The target is an RNA polymerase sigma factor 70 region 4 type 2 domain-containing protein from Bianquea renquensis.

Target sequence: MFPVLGKEVIVDNERLTKALLKLPKLYREVLLLYYFLGYRDEAIGRLYGRCRSTINHRRSMALKRLRKEWEKLKHEE

Starting nanobody, numbered sequentially along the chain: QVQLVESGGGSVQAGGSLRLSCAASGKISDLTSVGWFRQAPGKEREGVAALIVLLGRAYYADSVKGRFTVSLDNAKNTVYLQMNSLKPEDTALYYCAADEDNTDPSLRPDDYAYWGQGTQVTVSA

Co-folded model of the target and the binder:
């Protein structure tokens, strides 16, 4: 369970949960806001004082970083 | 280079269920997104569902919400489309598609780089 903006997001995959915890907080929050809570990049931008294109880029980089962390955890099992 | 192979199509009466499979060559976790599409005769290909693979999050067209469910089996490199409460208007050739980079859960065919050959679903009244 992850707190974001006073809401709680449930992630019921153990490896994904561990990988998300290894991300920088701002990367993790962008992924949770967009994919789980349905916020658009523009709305997330308003929350962080950033333009839509900056949020779009952070979301893309966050997924790439998440994949790396997810793969590291897979190899450790 | 990713190859996608759909299976599980067939004929069923209205109200019935089918489960489609989309098997990927190589690691499905290397893909960012997988989409399900369908095309009825004389109509344009339309998006049915999208999956952000790493997150396991699925998104659906309004016409199938509550009836169709996408799931992922990483061990088998396979994405499934469970279709329940089927209607005659669901009759179509169903395709899976995938993309390595697109981070949007898109129902637009143009956003996907790899495509399967399709599997036919026929729902009779």
């Amino acid at each position: 369970m992850f707190p974001v903006l006073g809401k709680e997001v449930i992630v019921d995959n153990e490896r994904l949960t561990k990988a998300l915890l290894k991300l920088p907080k701002l990367y993790r929050e962008v992924l949770l806001l967009y994919y789980f809570l349905g916020y658009r990049d523009e709305a997330i931008g308003r929350l962080y004082g950033r333009c839509r294109s900056t949020i779009n880029h952070r979301r893309s980089m966050a997924l790439k970083r998440l994949r790396k962390e997810w793969e590291k955890l897979k190899h450790e099992e | 280079q990713v190859q996608l192979v759909e299976s599980g199509g067939g004929s069923v009466q209205a109200g019935g269920s089918l489960r489609l499979s989309c098997a990927a060559s190589g690691k499905i976790s290397d893909l960012t997104s997988v989409g399900w599409f369908r095309q009825a005769p004389g109509k344009e290909r339309e998006g049915v569902a999208a999956l952000i693979v790493l997150l396991g999050r699925a998104y659906y067209a309004d016409s199938v919400k509550g009836r169709f469910t996408v799931s992922l089996d990483n061990a088998k490199n396979t994405v499934y489309l469970q279709m329940n409460s089927l209607k005659p208007e669901d009759t179509a050739l169903y395709y899976c598609a995938a993309d390595e980079d697109n981070t949007d859960p898109s129902l637009r065919p143009d956003d996907y780089a790899y495509w399967g050959q399709g599997t036919q679903v026929t729902v009779s009244a």

All structures and outcomes here are model predictions, and none has been checked by experiment.

What does Thr32Gln/Ile52Trp/Leu55Phe do to the starting nanobody, our first incumbent? Predicted affinity decreases sharply. In the incumbent, CDR1's Thr32 hydrogen-bonds to target Arg67, while CDR2's Ile52 and Leu55 rest against target Tyr35, with Leu55 also reaching Phe36 and Leu63. The variant cannot be placed reliably. Larger side chains may crowd this surface, but no single mutation can be blamed.

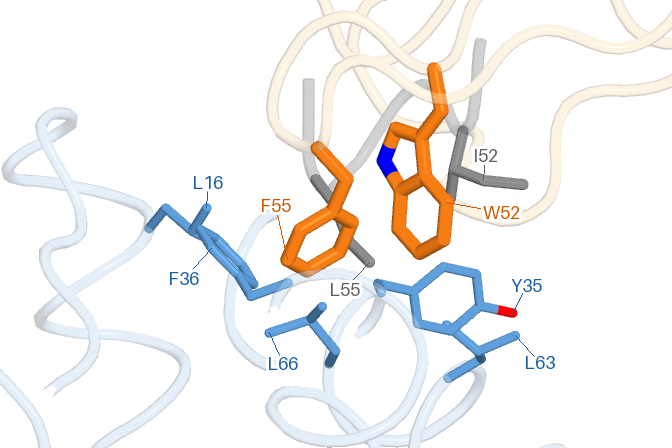
Leu55Phe and Ile52Trp near target Tyr35, Phe36 and Leu63, with old side chains in gray, new ones in orange and target residues in blue. Only one of the repeated predictions is pictured each time, with dashes for its possible hydrogen bonds; some don't hold up in repeat predictions, and the text doesn't count them.

How does Asp104Gly fare in CDR3? It is expected to reduce affinity. Asp104 forms a salt bridge with target Arg59, whereas glycine only grazes that residue and Tyr34. Losing the charge pair is the likely cost.

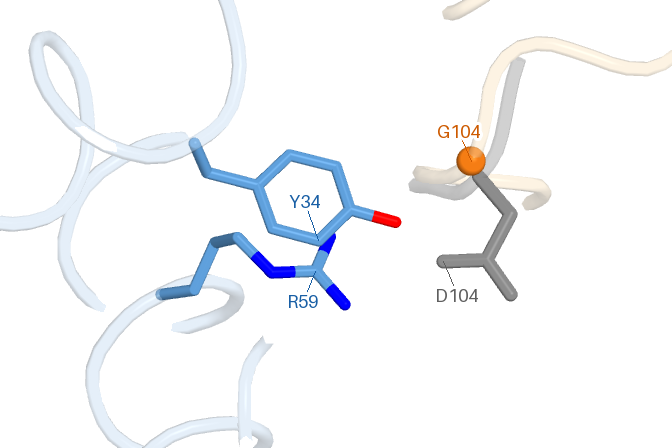
Asp104Gly beside target Tyr34 and Arg59.

What about Arg57Trp in CDR2? The variant is less likely to bind, by the model. Arg57 hydrogen-bonds to the backbone of target Tyr35 and leans on Phe36. Tryptophan keeps that bond but leans on Tyr35 instead. Binder Tyr59 and Thr103 lose their hydrogen bonds to Tyr35, and binder Leu55 trades target Phe36 for Leu16, suggesting that the big ring unsettles its neighbours.

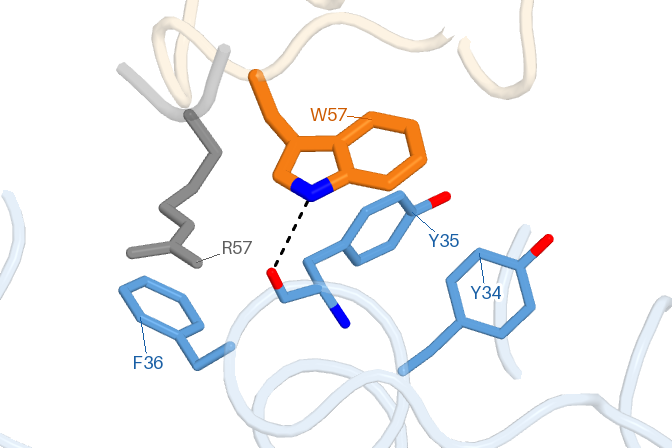
Arg57Trp with target Tyr34, Tyr35 and Phe36.

Where does Leu31Glu/Leu54Ile/Leu55Ala lead? To a large drop in predicted affinity. Binder Leu31 only brushes target Arg67, but Leu54 nestles against target Leu66, Arg67 and Trp70, and Leu55 covers the patch around Tyr35. The model finds no convincing arrangement for the variant. Alanine may leave too little hydrophobic surface, though this trial cannot separate the mutations.

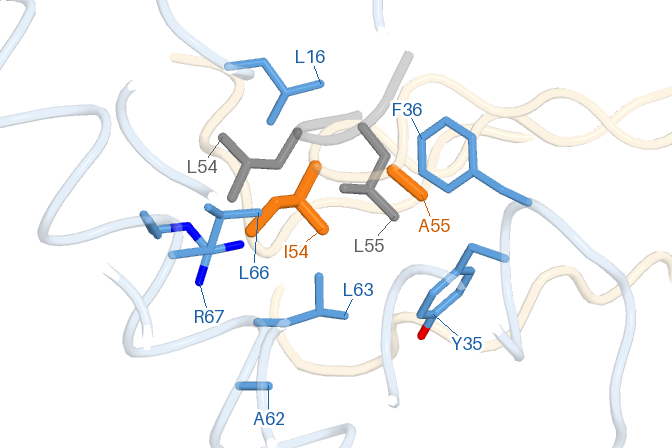
Leu54Ile and Leu55Ala laid onto the earlier design's pose, near target Tyr35, Phe36, Leu63, Leu66 and Arg67.

What happens with Arg57Leu? Predicted affinity decreases. Leucine touches target Tyr35 and Phe36 but cannot make arginine's hydrogen bond to the Tyr35 backbone. Together with the tryptophan result, this suggests the position suits a slender side chain that can both lie along a ring and donate a hydrogen bond.

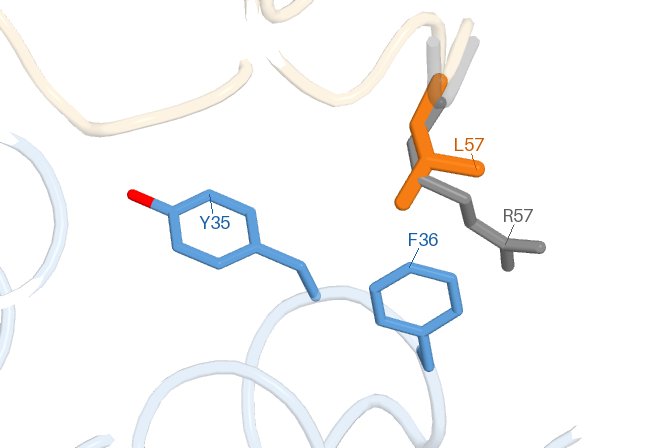
Arg57Leu next to target Tyr35 and Phe36.

How does Thr32Ile/Leu55Val/Pro105Arg compare? It is expected to enhance affinity, and it becomes the incumbent. Ile32 gives up threonine's hydrogen bond to target Arg67, and Val55 keeps Tyr35 and Phe36 but no longer reaches Leu63. In CDR3, Pro105 hardly met the target, whereas Arg105 hydrogen-bonds through its backbone to target Tyr34, bonds to the backbones of Tyr34 and Tyr39, and lies against Tyr34 and Gly38. That network plausibly offsets the losses, including a new closeness between the like charges of binder Asp104 and target Asp41, but the mutations' shares are unresolved.

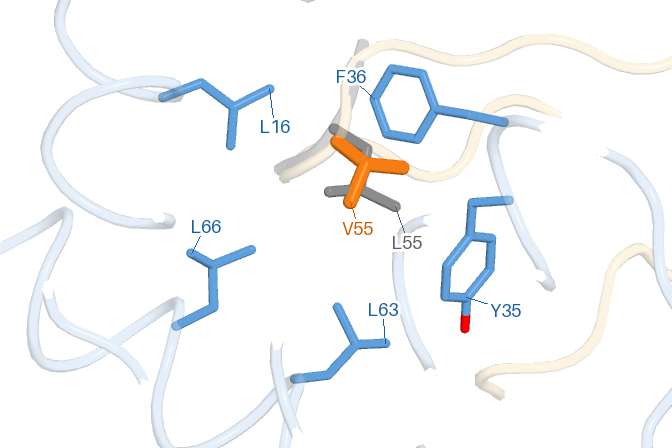
Leu55Val among target Leu16, Tyr35, Phe36, Leu63 and Leu66.

What follows from Asp30Ser/Leu31Gln/Asp104Trp? The design is much less likely to bind, by the model. In CDR1, Ser30 preserves a backbone hydrogen bond to target Arg67, but positions 29 and 31 lose theirs. Trp104 removes the like-charge pairing with target Asp41 along with the salt bridge to Arg59, and only skims the surface. The missing bridge echoes Asp104Gly, although CDR1 may contribute too.

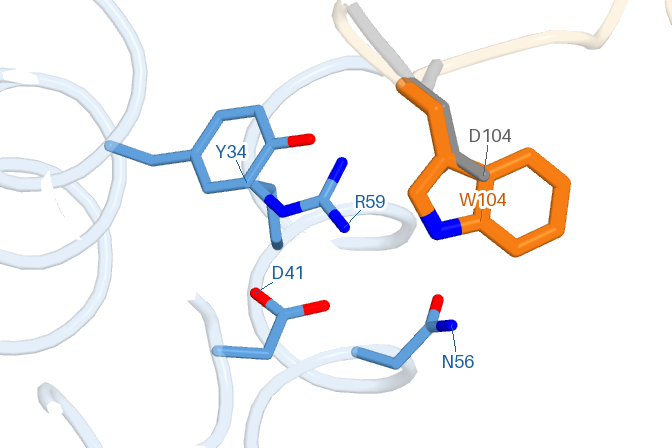
Asp104Trp near target Tyr34, Asp41, Asn56 and Arg59.

What does Arg105Trp do by itself? Predicted affinity falls steeply. Tryptophan settles against target Tyr35 and gives up the hydrogen bonds to Tyr34 and Tyr39. Binder Ser29 and Tyr59 also lose bonds, to target Arg67 and Tyr35 respectively. Arginine's long reach and hydrogen-bond donors appear to suit this stretch of target backbone far better than a bulky ring.

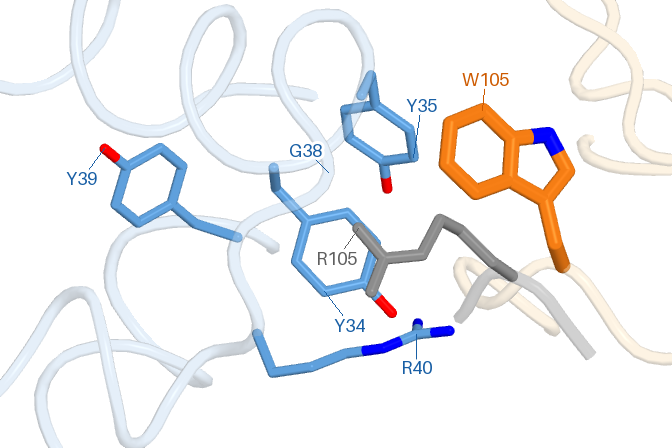
Arg105Trp with target Tyr34, Tyr35, Gly38 and Tyr39.

And Leu31Asn/Ile52Leu/Arg57Leu? This set is expected to reduce affinity greatly. It alters a residue whose backbone bonds to target Arg67, along with Ile52 and Arg57, which both engage target Tyr35. No dependable complex emerges, so new contacts cannot be read. Arg57Leu was already unfavorable alone, and the others may add to its cost.

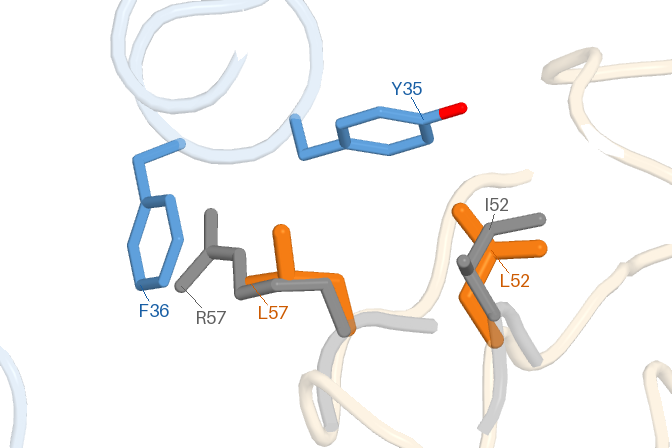
Arg57Leu and Ile52Leu beside target Tyr35 and Phe36.

How does the model treat Leu54Ile/Tyr59Glu/Thr103Ser? It finds the variant far less likely to bind, and its position on the target uncertain. In the incumbent, CDR2's Tyr59 lies against target Tyr35 and hydrogen-bonds to its backbone. CDR3's Thr103 bonds to target Tyr35 and Arg59 and fits against Ser60 and Leu63. Glutamate lacks tyrosine's ring and donor, and serine lacks threonine's methyl group, so either could matter.

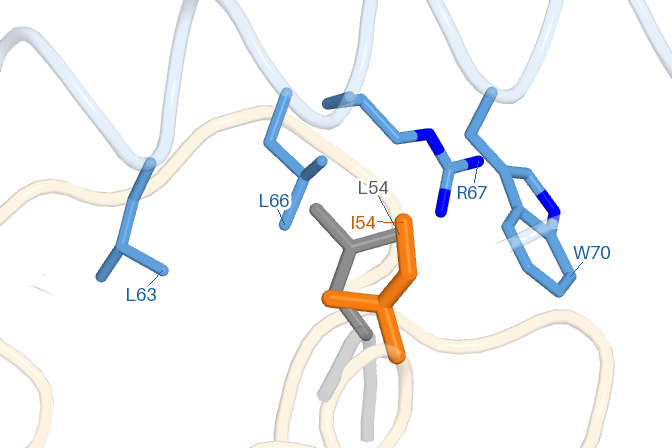
Leu54Ile near target Leu63, Leu66, Arg67 and Trp70.

What does Leu54Ile do alone? Predicted affinity is essentially unchanged, and the incumbent stays. Isoleucine meets the same target residues, Leu66, Arg67 and Trp70, although binder Ser29 loses its backbone bond to Arg67. Either hydrophobic shape seems acceptable, which points to the accompanying mutations in the earlier trials that included this one.

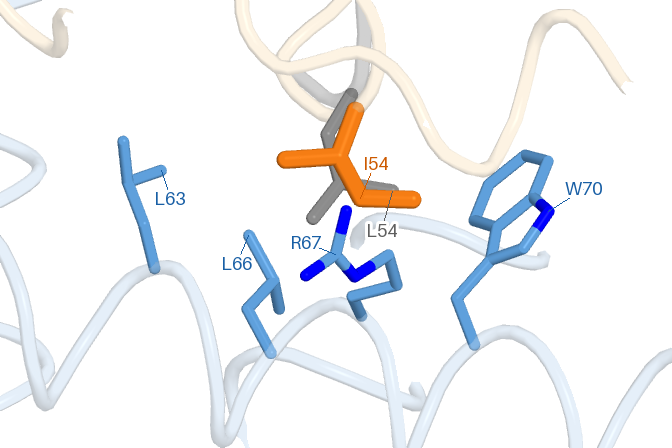
Leu54Ile alone, with target Leu63, Leu66, Arg67 and Trp70.

What comes of Leu31Val/Tyr59Asn/Asp104Ser? A large decrease in predicted affinity. Val31 retains the backbone bond to target Arg67, but Asn59 has no lasting contact and Ser104 forfeits the salt bridge to target Arg59. Binder Arg57 also lets go of Tyr35 and Phe36, and Arg105 loses its backbone bond to Tyr34. New contacts from binder Ile28 to Arg67 and from Ile52 to Leu63 apparently cannot compensate.

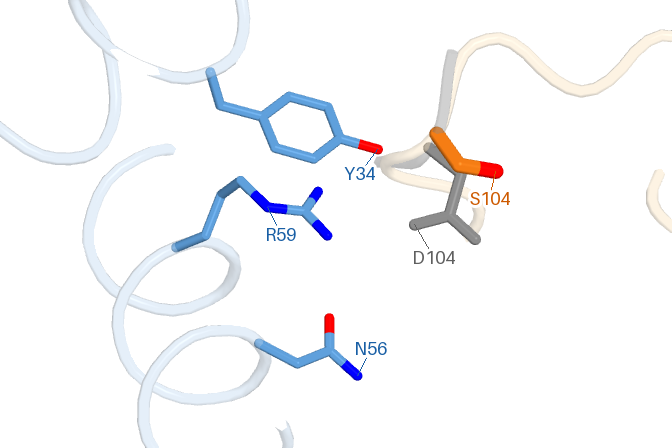
Asp104Ser beside target Tyr34, Asn56 and Arg59.

How does Asp30His affect the design? It is about as likely to bind as before, by the model, so the mutation is not kept. Asp30's backbone hydrogen bond to target Arg67 gives way to a glancing contact, suggesting that little depends on that particular bond.

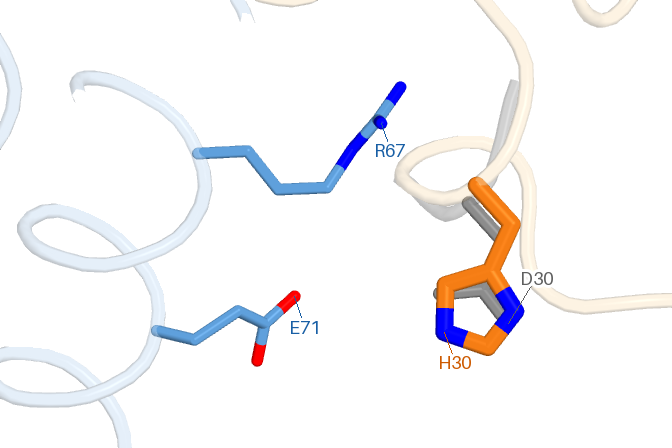
Asp30His near target Arg67 and Glu71.

What about Ile52Ser? It is expected to reduce affinity severely. Ile52 sits against the ring of target Tyr35, and with a small polar serine there, the model cannot settle on a binding position. This modest-looking hydrophobic contact may be essential, or isoleucine may support the shape of CDR2.

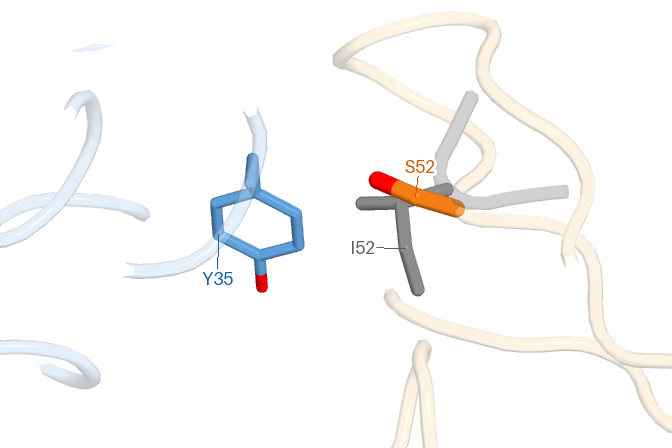
Ile52Ser next to target Tyr35.

What is the effect of Ser29Asn in CDR1? Predicted affinity increases, making this the new incumbent. Asparagine keeps the backbone hydrogen bond to target Arg67 and also reaches Trp70. Meanwhile, binder Leu54 moves from target Leu66 and Trp70 toward Leu63. The longer side chain may improve the fit, but contacts are traded as well as gained, so the cause is unclear.

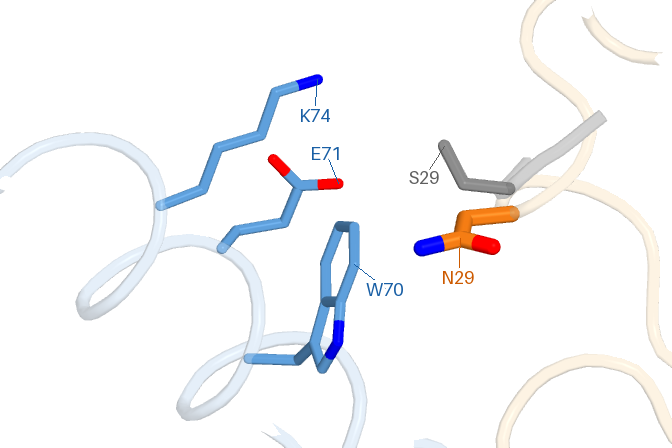
Ser29Asn with target Trp70, Glu71 and Lys74.

How does Gly56Leu fare in CDR2? Predicted affinity rises strongly, and the mutation joins the incumbent. Glycine has no side chain and made no consistent contact, whereas leucine reaches target Asn13 and Leu16. It probably helps by burying additional hydrophobic surface while leaving the existing contacts in place.

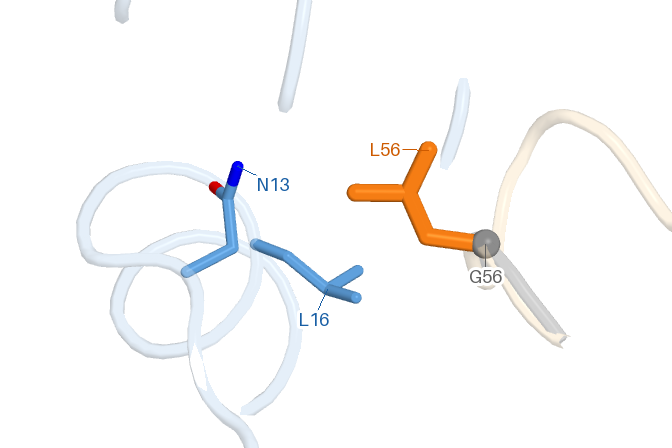
Gly56Leu beside target Asn13 and Leu16.

What happens with Tyr59Trp? It is expected to reduce affinity, so tyrosine stays. Tryptophan rests against target Tyr35 but loses the hydrogen bond to its backbone, and binder Ile32 loses contact with target Leu63. Tyrosine's hydroxyl seems more useful here than a larger ring.

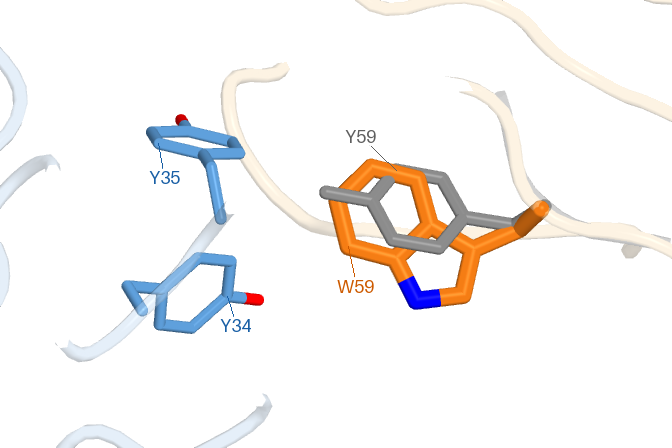
Tyr59Trp near target Tyr34 and Tyr35.

The best design overall carries Ser29Asn/Thr32Ile/Leu55Val/Gly56Leu/Pro105Arg. Its predicted affinity is far higher than the starting nanobody's, and the model is confident in its interface.

Final sequence: QVQLVESGGGSVQAGGSLRLSCAASGKINDLISVGWFRQAPGKEREGVAALIVLVLRAYYADSVKGRFTVSLDNAKNTVYLQMNSLKPEDTALYYCAADEDNTDRSLRPDDYAYWGQGTQVTVSA

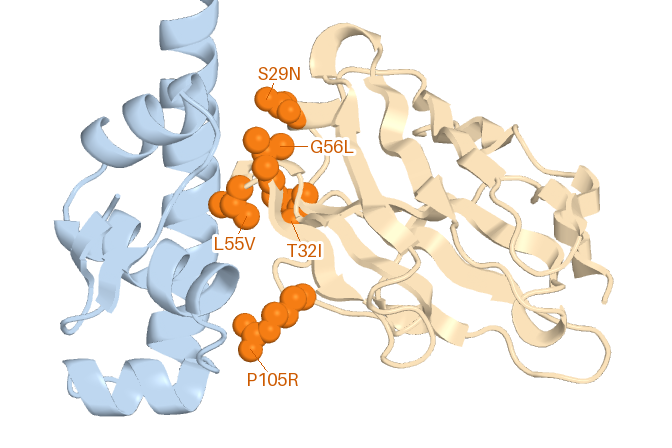
The final complex, with the target in pale blue, the binder in pale orange and side chains that differ from the start as orange spheres.

For this target, the predictions favor a hydrophobic CDR2 bordered by well-placed polar groups. Binder Ile52 and Val55 cover the aromatic patch of target Tyr35 and Phe36, position 54 takes leucine or isoleucine near Arg67, and Leu56 extends the interface to Asn13 and Leu16. Binder Arg57 and Tyr59 supply hydrogen bonds to the Tyr35 backbone.

In CDR3, the predictions favor keeping Thr103 against target Arg59, Ser60 and Leu63, an acidic residue at 104 to pair with Arg59, and arginine at 105 to engage the backbone of Tyr34, Gly38 and Tyr39. CDR1 favors asparagine at 29, whose backbone bonds to target Arg67, and accommodates Ile32 against Leu63 and histidine at 30. The changes to avoid, by the model, are a small polar residue at 52, leucine at 57, loss of the charge at 104, and tryptophan at 57, 59 or 105, where added bulk comes at the expense of hydrogen bonds.